User: The target is a RICIN domain-containing protein from Streptomycetaceae, possibly just one domain of it: MNTSAWYKLVNSNSGKCVDASGAGTANGTALLQWSCGGQSNQQWQFGATDSGYYMITNRNSAANRQVIDDPAASGADGTALDTWTQDGGANQQWLPVGQSDGSYHFVSRASGKCLDITGAATADGTLVEQWTCNGGSNQSFQLASS
The starting minibinder is: RSGLSEEEKAELQAEDDEKAAELFEEFKEAMGKYPGSDENIAKRREIRREYAEKVRALVKEYQ

Predicted complex (target, then binder):
């Protein structure tokens, strides 16, 4: 992956994009899937930390350095993810695992769980959560250059 | 849902979409009562958790 590029994260199950709800810039902004568009709240940049992990920065809120965040470093399945000002915590670091079709699943450094579209639902507004990695298409994402 | 015609699949999908849209509207309304701020973080996380549970229940109903 190119750490200077801005990517859409396109879910393999729904074809929808990971989206910072309402183009919000505040800590705790909900992370959800939404029909893909050109807006910056659906664009993400990977910043390497160490050991293959990355922080994933939202373009719309990059001035606040907002990244994909597992709130309170939860280890629980079904914890809804949000954006939060980066703080270096393992709960803000994700390991991209490449798959044979060119897609990725993303493993939390803190919990070992995957980015997951709740219940494999396909509707706009479905939350992105963490869940035990299971190889499902709702945990698979294609990187599309913006 | 194997064995369904394309028309039947489209009708069932439209019903699922309508129910999902209703849940999303309820979620937006609840979040609007607690604007994004440090003081509302815990409440907003609770609202998100409750919404996610309802979405899972909806998907199970149609599997």
What is the site like?

Model: The target's strands supply hydrophobic L32, W34, W84 and W131 and acidic D69, D82 and E129. Its loops add P71, L127 and many alanines, glycines and threonines. Every structure and outcome here is computed, and none comes from a binding experiment. Each mutant is compared with its parent, the best design so far.

User: What do R45Y, V55I and R56I do to the starting binder?

Model: They are predicted to weaken binding, so the start remains the parent. All three make the binder's helix 2 more hydrophobic, but neither design has a reliable position on the target, so contacts cannot explain the loss.

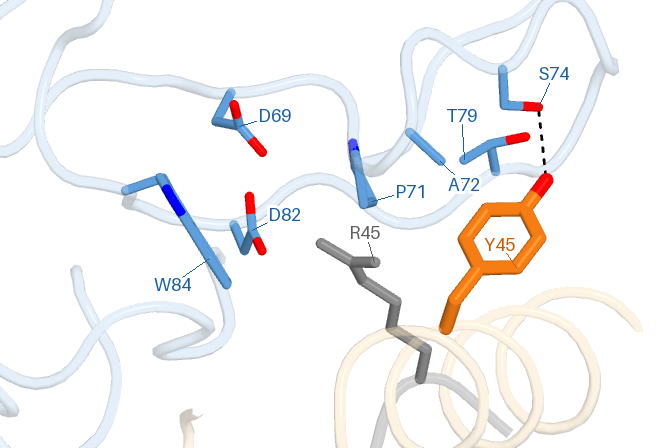
R45Y near target D69, P71 and D82, with the old side chain gray, the new one orange and target residues blue. Only one of the repeated predictions is pictured each time, with dashes for its possible hydrogen bonds; the text goes by what most predictions agree on, which may be fewer bonds.

User: What about F24L, R44E and Y51F?

Model: Predicted affinity decreases, and the swaps are dropped. Helix 1 loses a ring, while helix 2 has a charge reversed and a hydroxyl removed. The placement stays uncertain, leaving the cause unclear.

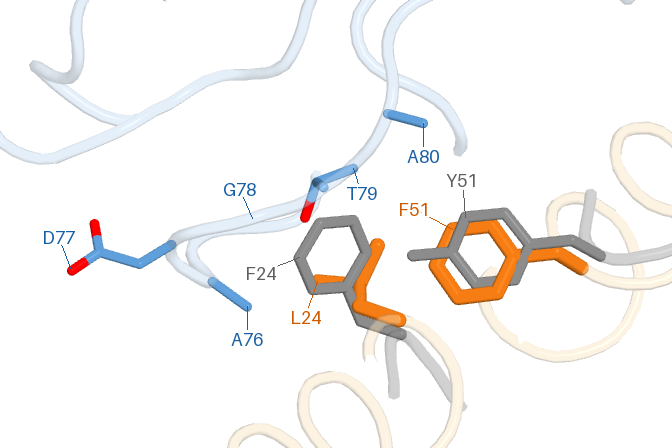
F24L and Y51F by target residues A76 to A80, with the old binder laid onto the new pose.

User: And I41R with R48M?

Model: This mutant is predicted to bind far more tightly and becomes the parent. Helix 2 now has a definite seat. Its R41 forms salt bridges with target D69 and D82 and lies against P71 and W84, while its M48 nestles among target A30, A80 and L127. A positive charge meets acids and a flexible nonpolar chain meets a greasy patch, which plausibly explains the gain, though neither swap is tested alone.

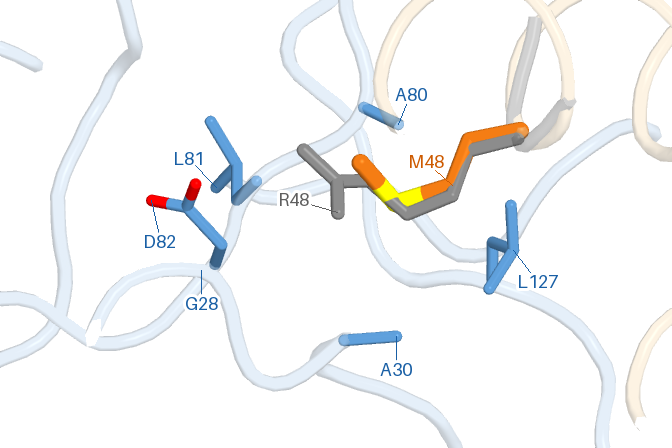
R48M among target A30, A80 and L127.

User: What happens with R41M and M48Y?

Model: The result is a large predicted loss, so the parent stays. The binder no longer docks convincingly. Methionine cannot replace the salt bridges to target D69 and D82, and tyrosine may be too bulky for the patch around target A80.

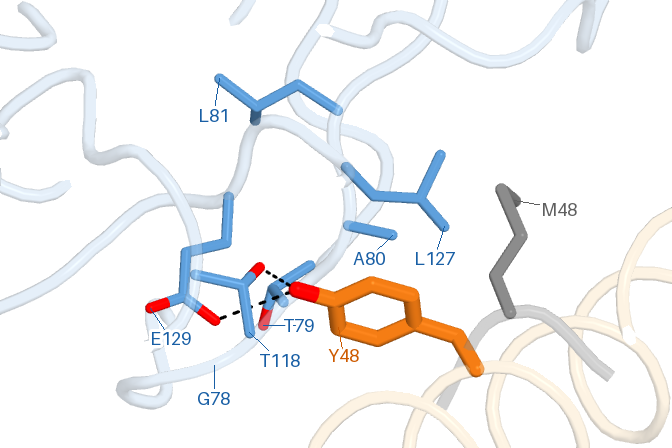
M48Y near target A80, L127 and E129.

User: How do A52D and R56F fare?

Model: They are predicted to weaken binding greatly and are discarded. On helix 2, D52 gains a hydrogen bond to target T118, which alanine only grazes, but brings negative charge close to target E129. Binder F56 touches target T118 and G119 but lacks arginine's salt bridge to E129. Both swaps seem ill suited to that acid.

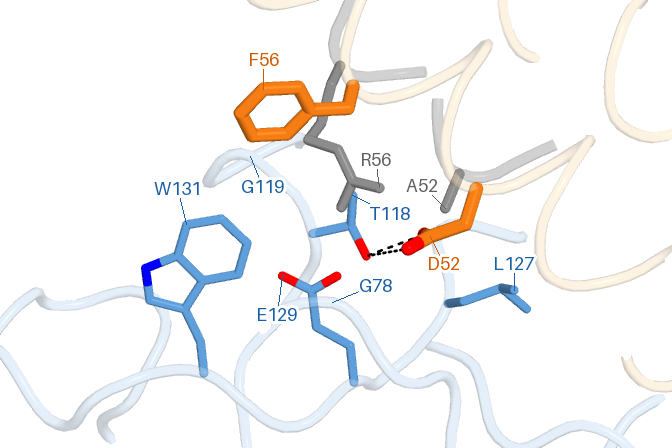
R56F and A52D near target T118, G119 and E129.

User: What about D16F and A52L?

Model: Predicted affinity increases, and this becomes the parent. Binder L52 reaches target G78, A80, T118 and E129, apparently filling space that alanine leaves open. On helix 1, F16 brushes target A121 and A123, where aspartate has no lasting contact. Binder Y51 stops packing against target G125, and the credit cannot be divided between the swaps.

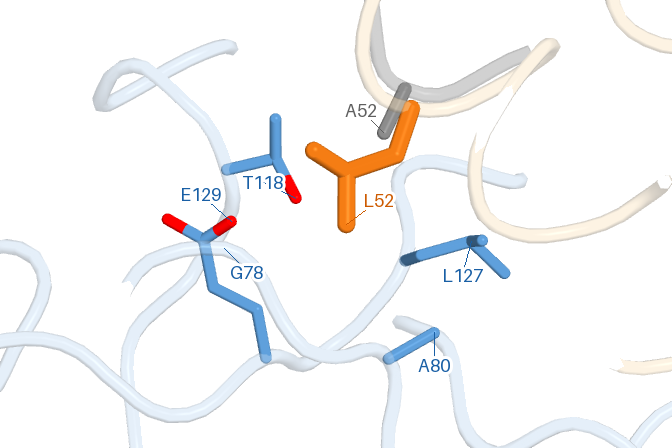
A52L among target G78, A80, T118 and E129.

User: What do R41S and R44K do?

Model: The mutant is predicted to bind far more weakly and is set aside. It has no dependable placement. In the parent's model, R41 rests on target W84 and R44 hydrogen-bonds to the backbone of target G28. Serine probably lacks the reach, and lysine keeps the charge without arginine's hydrogen-bonding geometry.

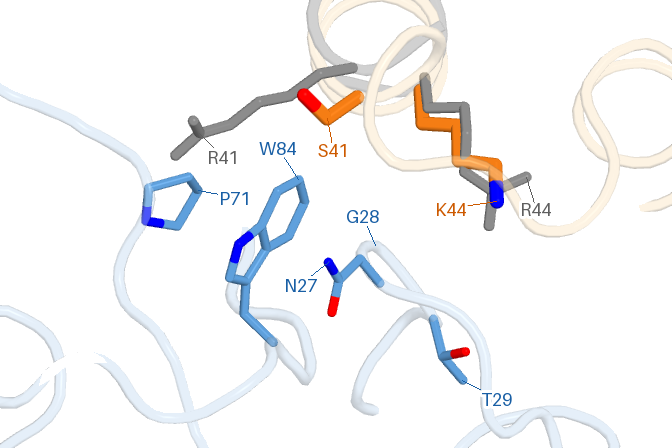
R41S and R44K laid onto the parent's pose, near target G28, P71 and W84.

User: And G36E with R56Y?

Model: Predicted affinity decreases sharply, so the parent stands. The mutant's position is uncertain. Tyrosine cannot reproduce the salt bridge from binder R56 to target E129, beside T118 and W131. Glutamate may also crowd the binder's loop, where G36 skims target A26 and N27.

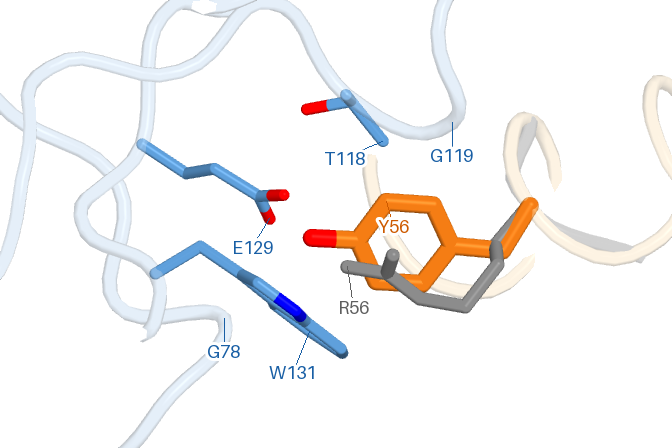
R56Y laid onto the parent's pose, near target T118, E129 and W131.

User: How about R45F and L52A?

Model: Predicted binding is about the same, and the parent is kept. On helix 2, F45 retains arginine's contact with target P71 and adds A80 and D82, while A52 only grazes target T118 and L127. Binder F27 also loses target A30, and binder R56 loses target W131. The added and lost packing may cancel.

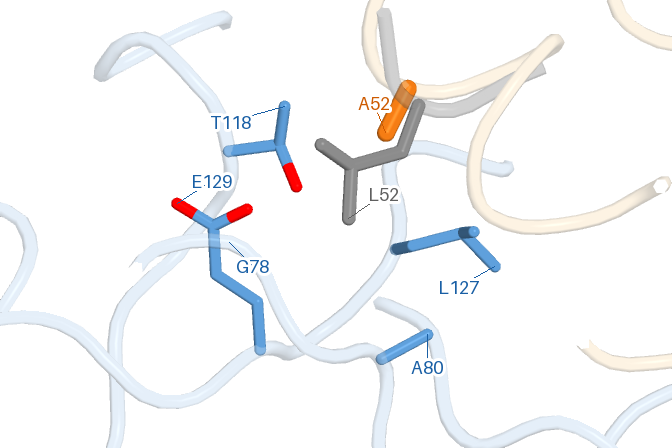
L52A near target A80, T118 and L127.

User: What comes of K28E, D38P and R49K?

Model: They bring a predicted gain, and all three pass into the new parent. Binder P38 sits against target W84, whereas aspartate only brushes N27 and W84. Proline may suit both that aromatic surface and the start of helix 2. Binder positions 28 and 49 make no steady target contact before or after, though they could act indirectly. The contact between binder F27 and target A30 is lost.

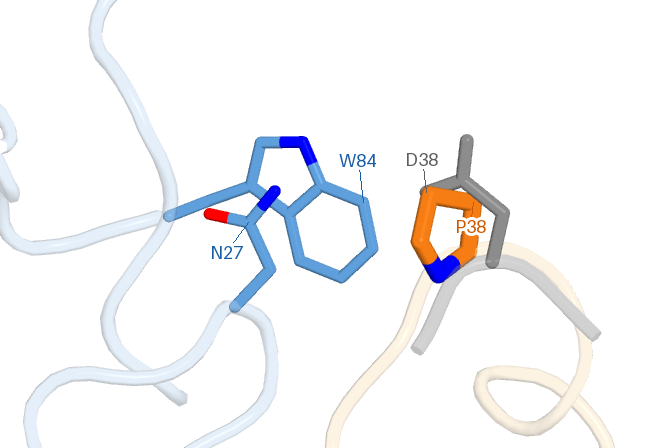
D38P beside target N27 and W84.

User: What about D17R and G36S?

Model: This pair is predicted to weaken binding severely and is dropped. No trustworthy placement remains. The parent's D17, on helix 1, only skims target A123, and its G36 skims target A26 and N27, so contacts explain little. The binder's loop may need glycine's backbone freedom.

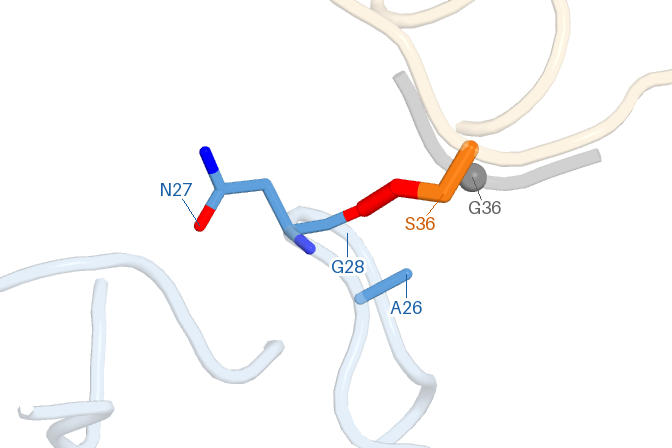
G36S beside target A26, N27 and G28.

User: And Q13D with F16L?

Model: Predicted affinity is essentially unchanged, so the parent stays. Helix 1 gives up faint contacts, from Q13 to target T122 and from F16 to target A121 and A123. That edge of the interface appears to contribute little.

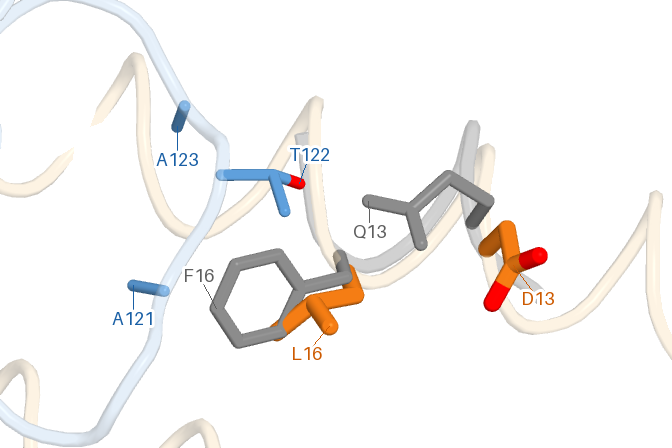
F16L and Q13D near target A121, T122 and A123.

User: What do F16A, P38E and L52A do?

Model: They leave predicted binding about level and are not carried forward. Binder A16 has no lasting contact, E38 still lies against target W84, and A52 trades leucine's packing for light touches on target T118 and L127. Binder R56 loses target W131. Although F16, P38 and L52 all come from improved mutants, none seems indispensable.

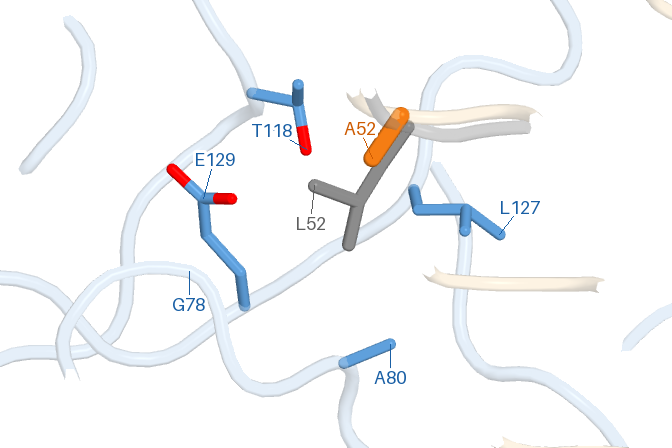
L52A near target G78, T118 and L127.

User: How do P38Q and R56A fare?

Model: A large predicted loss follows, and the parent is retained. Binder Q38 hardly reaches target W84. Binder A56 only grazes target T118, losing the salt bridge to E129 and the packing against W131. Since position 38 tolerates glutamate in the previous mutant, the missing arginine is the likelier cause.

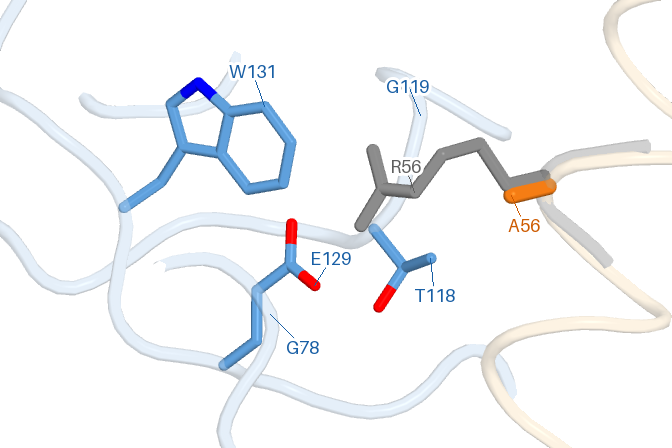
R56A near target T118, E129 and W131.

User: What about R44Q and R56V?

Model: This mutant is predicted to bind much more weakly and is discarded. It cannot be placed reliably. Valine offers no charge to target E129, and the shorter, neutral glutamine may not preserve arginine's hydrogen bond to the backbone of target G28.

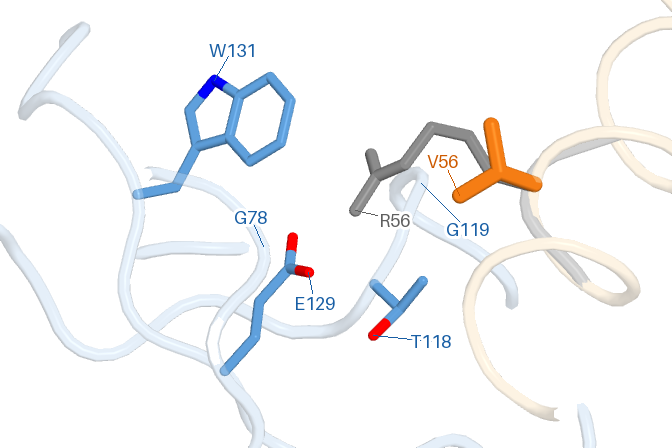
R56V laid onto the parent's pose, near target T118, E129 and W131.

User: And F27V with P38W?

Model: Predicted affinity decreases steeply, leaving the parent in place. The docking becomes uncertain. On helix 1, valine may fall short of target L127, which F27 contacts, and a tryptophan at binder position 38 may be too large beside target W84.

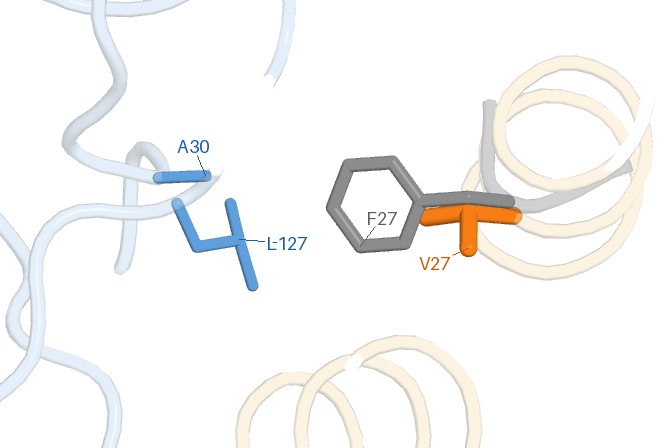
F27V laid onto the parent's pose, near target A30 and L127.

User: What happens with F24L, R44E and R45Q?

Model: They give a large predicted loss and are dropped. The mutant has no settled position. In the parent, F24 lies against target L32, W34 and G125, R44 bonds to the backbone of target G28, and R45 rests on target P71 and A72. Leucine covers less surface and glutamate cannot donate that hydrogen bond, but any of the swaps could contribute.

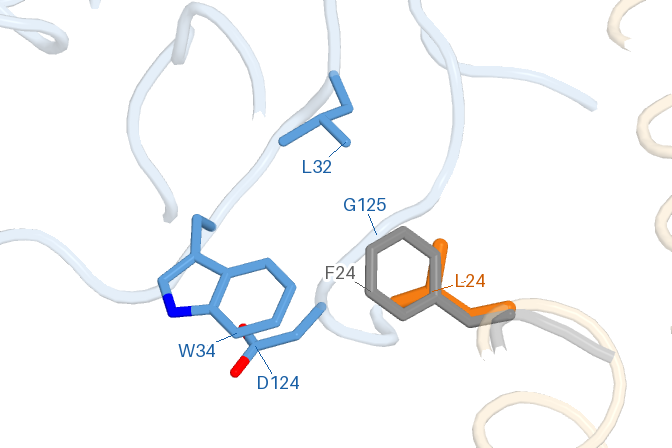
F24L laid onto the parent's pose, near target L32, W34 and G125.

User: Which design is best overall, and what does this target want?

Model: The best carries D16F, K28E, D38P, I41R, R48M, R49K and A52L. It has a confidently modelled interface and is predicted to bind far more tightly than the start: RSGLSEEEKAELQAEFDEKAAELFEEFEEAMGKYPGSPENRAKRREIMKEYLEKVRALVKEYQ

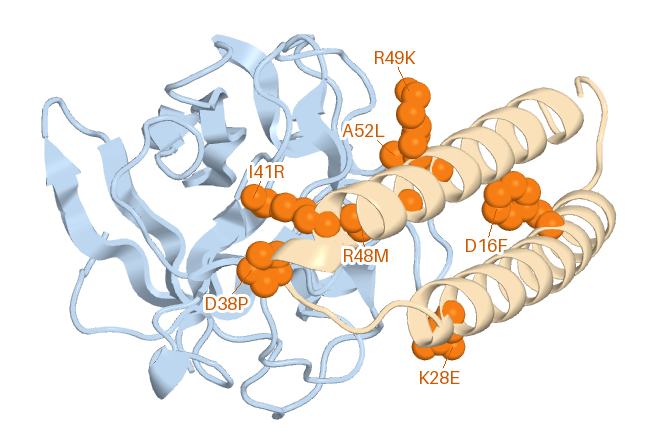
The whole complex, with the target pale blue, the binder pale orange and side chains that differ from the start as orange spheres.

The predictions favor a helix 2 with a nonpolar middle flanked by arginines. Binder R41 pairs with target D69 and D82, R44 bonds to the backbone of target G28, and R56 pairs with target E129 beside W131. Between them, binder M48 covers target A30, A80 and L127. The clearest evidence is for R41 and M48 together, since no swap is tested singly.

Binder aromatics appear to support this core: F24 against target L32 and W34, and F27 and Y51 against target L127, with Y51 also hydrogen-bonding to the backbone of target G125. Binder positions 13 and 16 look permissive, 52 accepts leucine or alanine, and 38 accepts proline or glutamate against target W84.

The predictions argue against replacing the binder's arginines at 41, 44 and 56, or placing an acid near target E129. More tentatively, they favor keeping the binder's G36, preserving its rings at 24 and 27, and avoiding bulky aromatics at 38 and 48.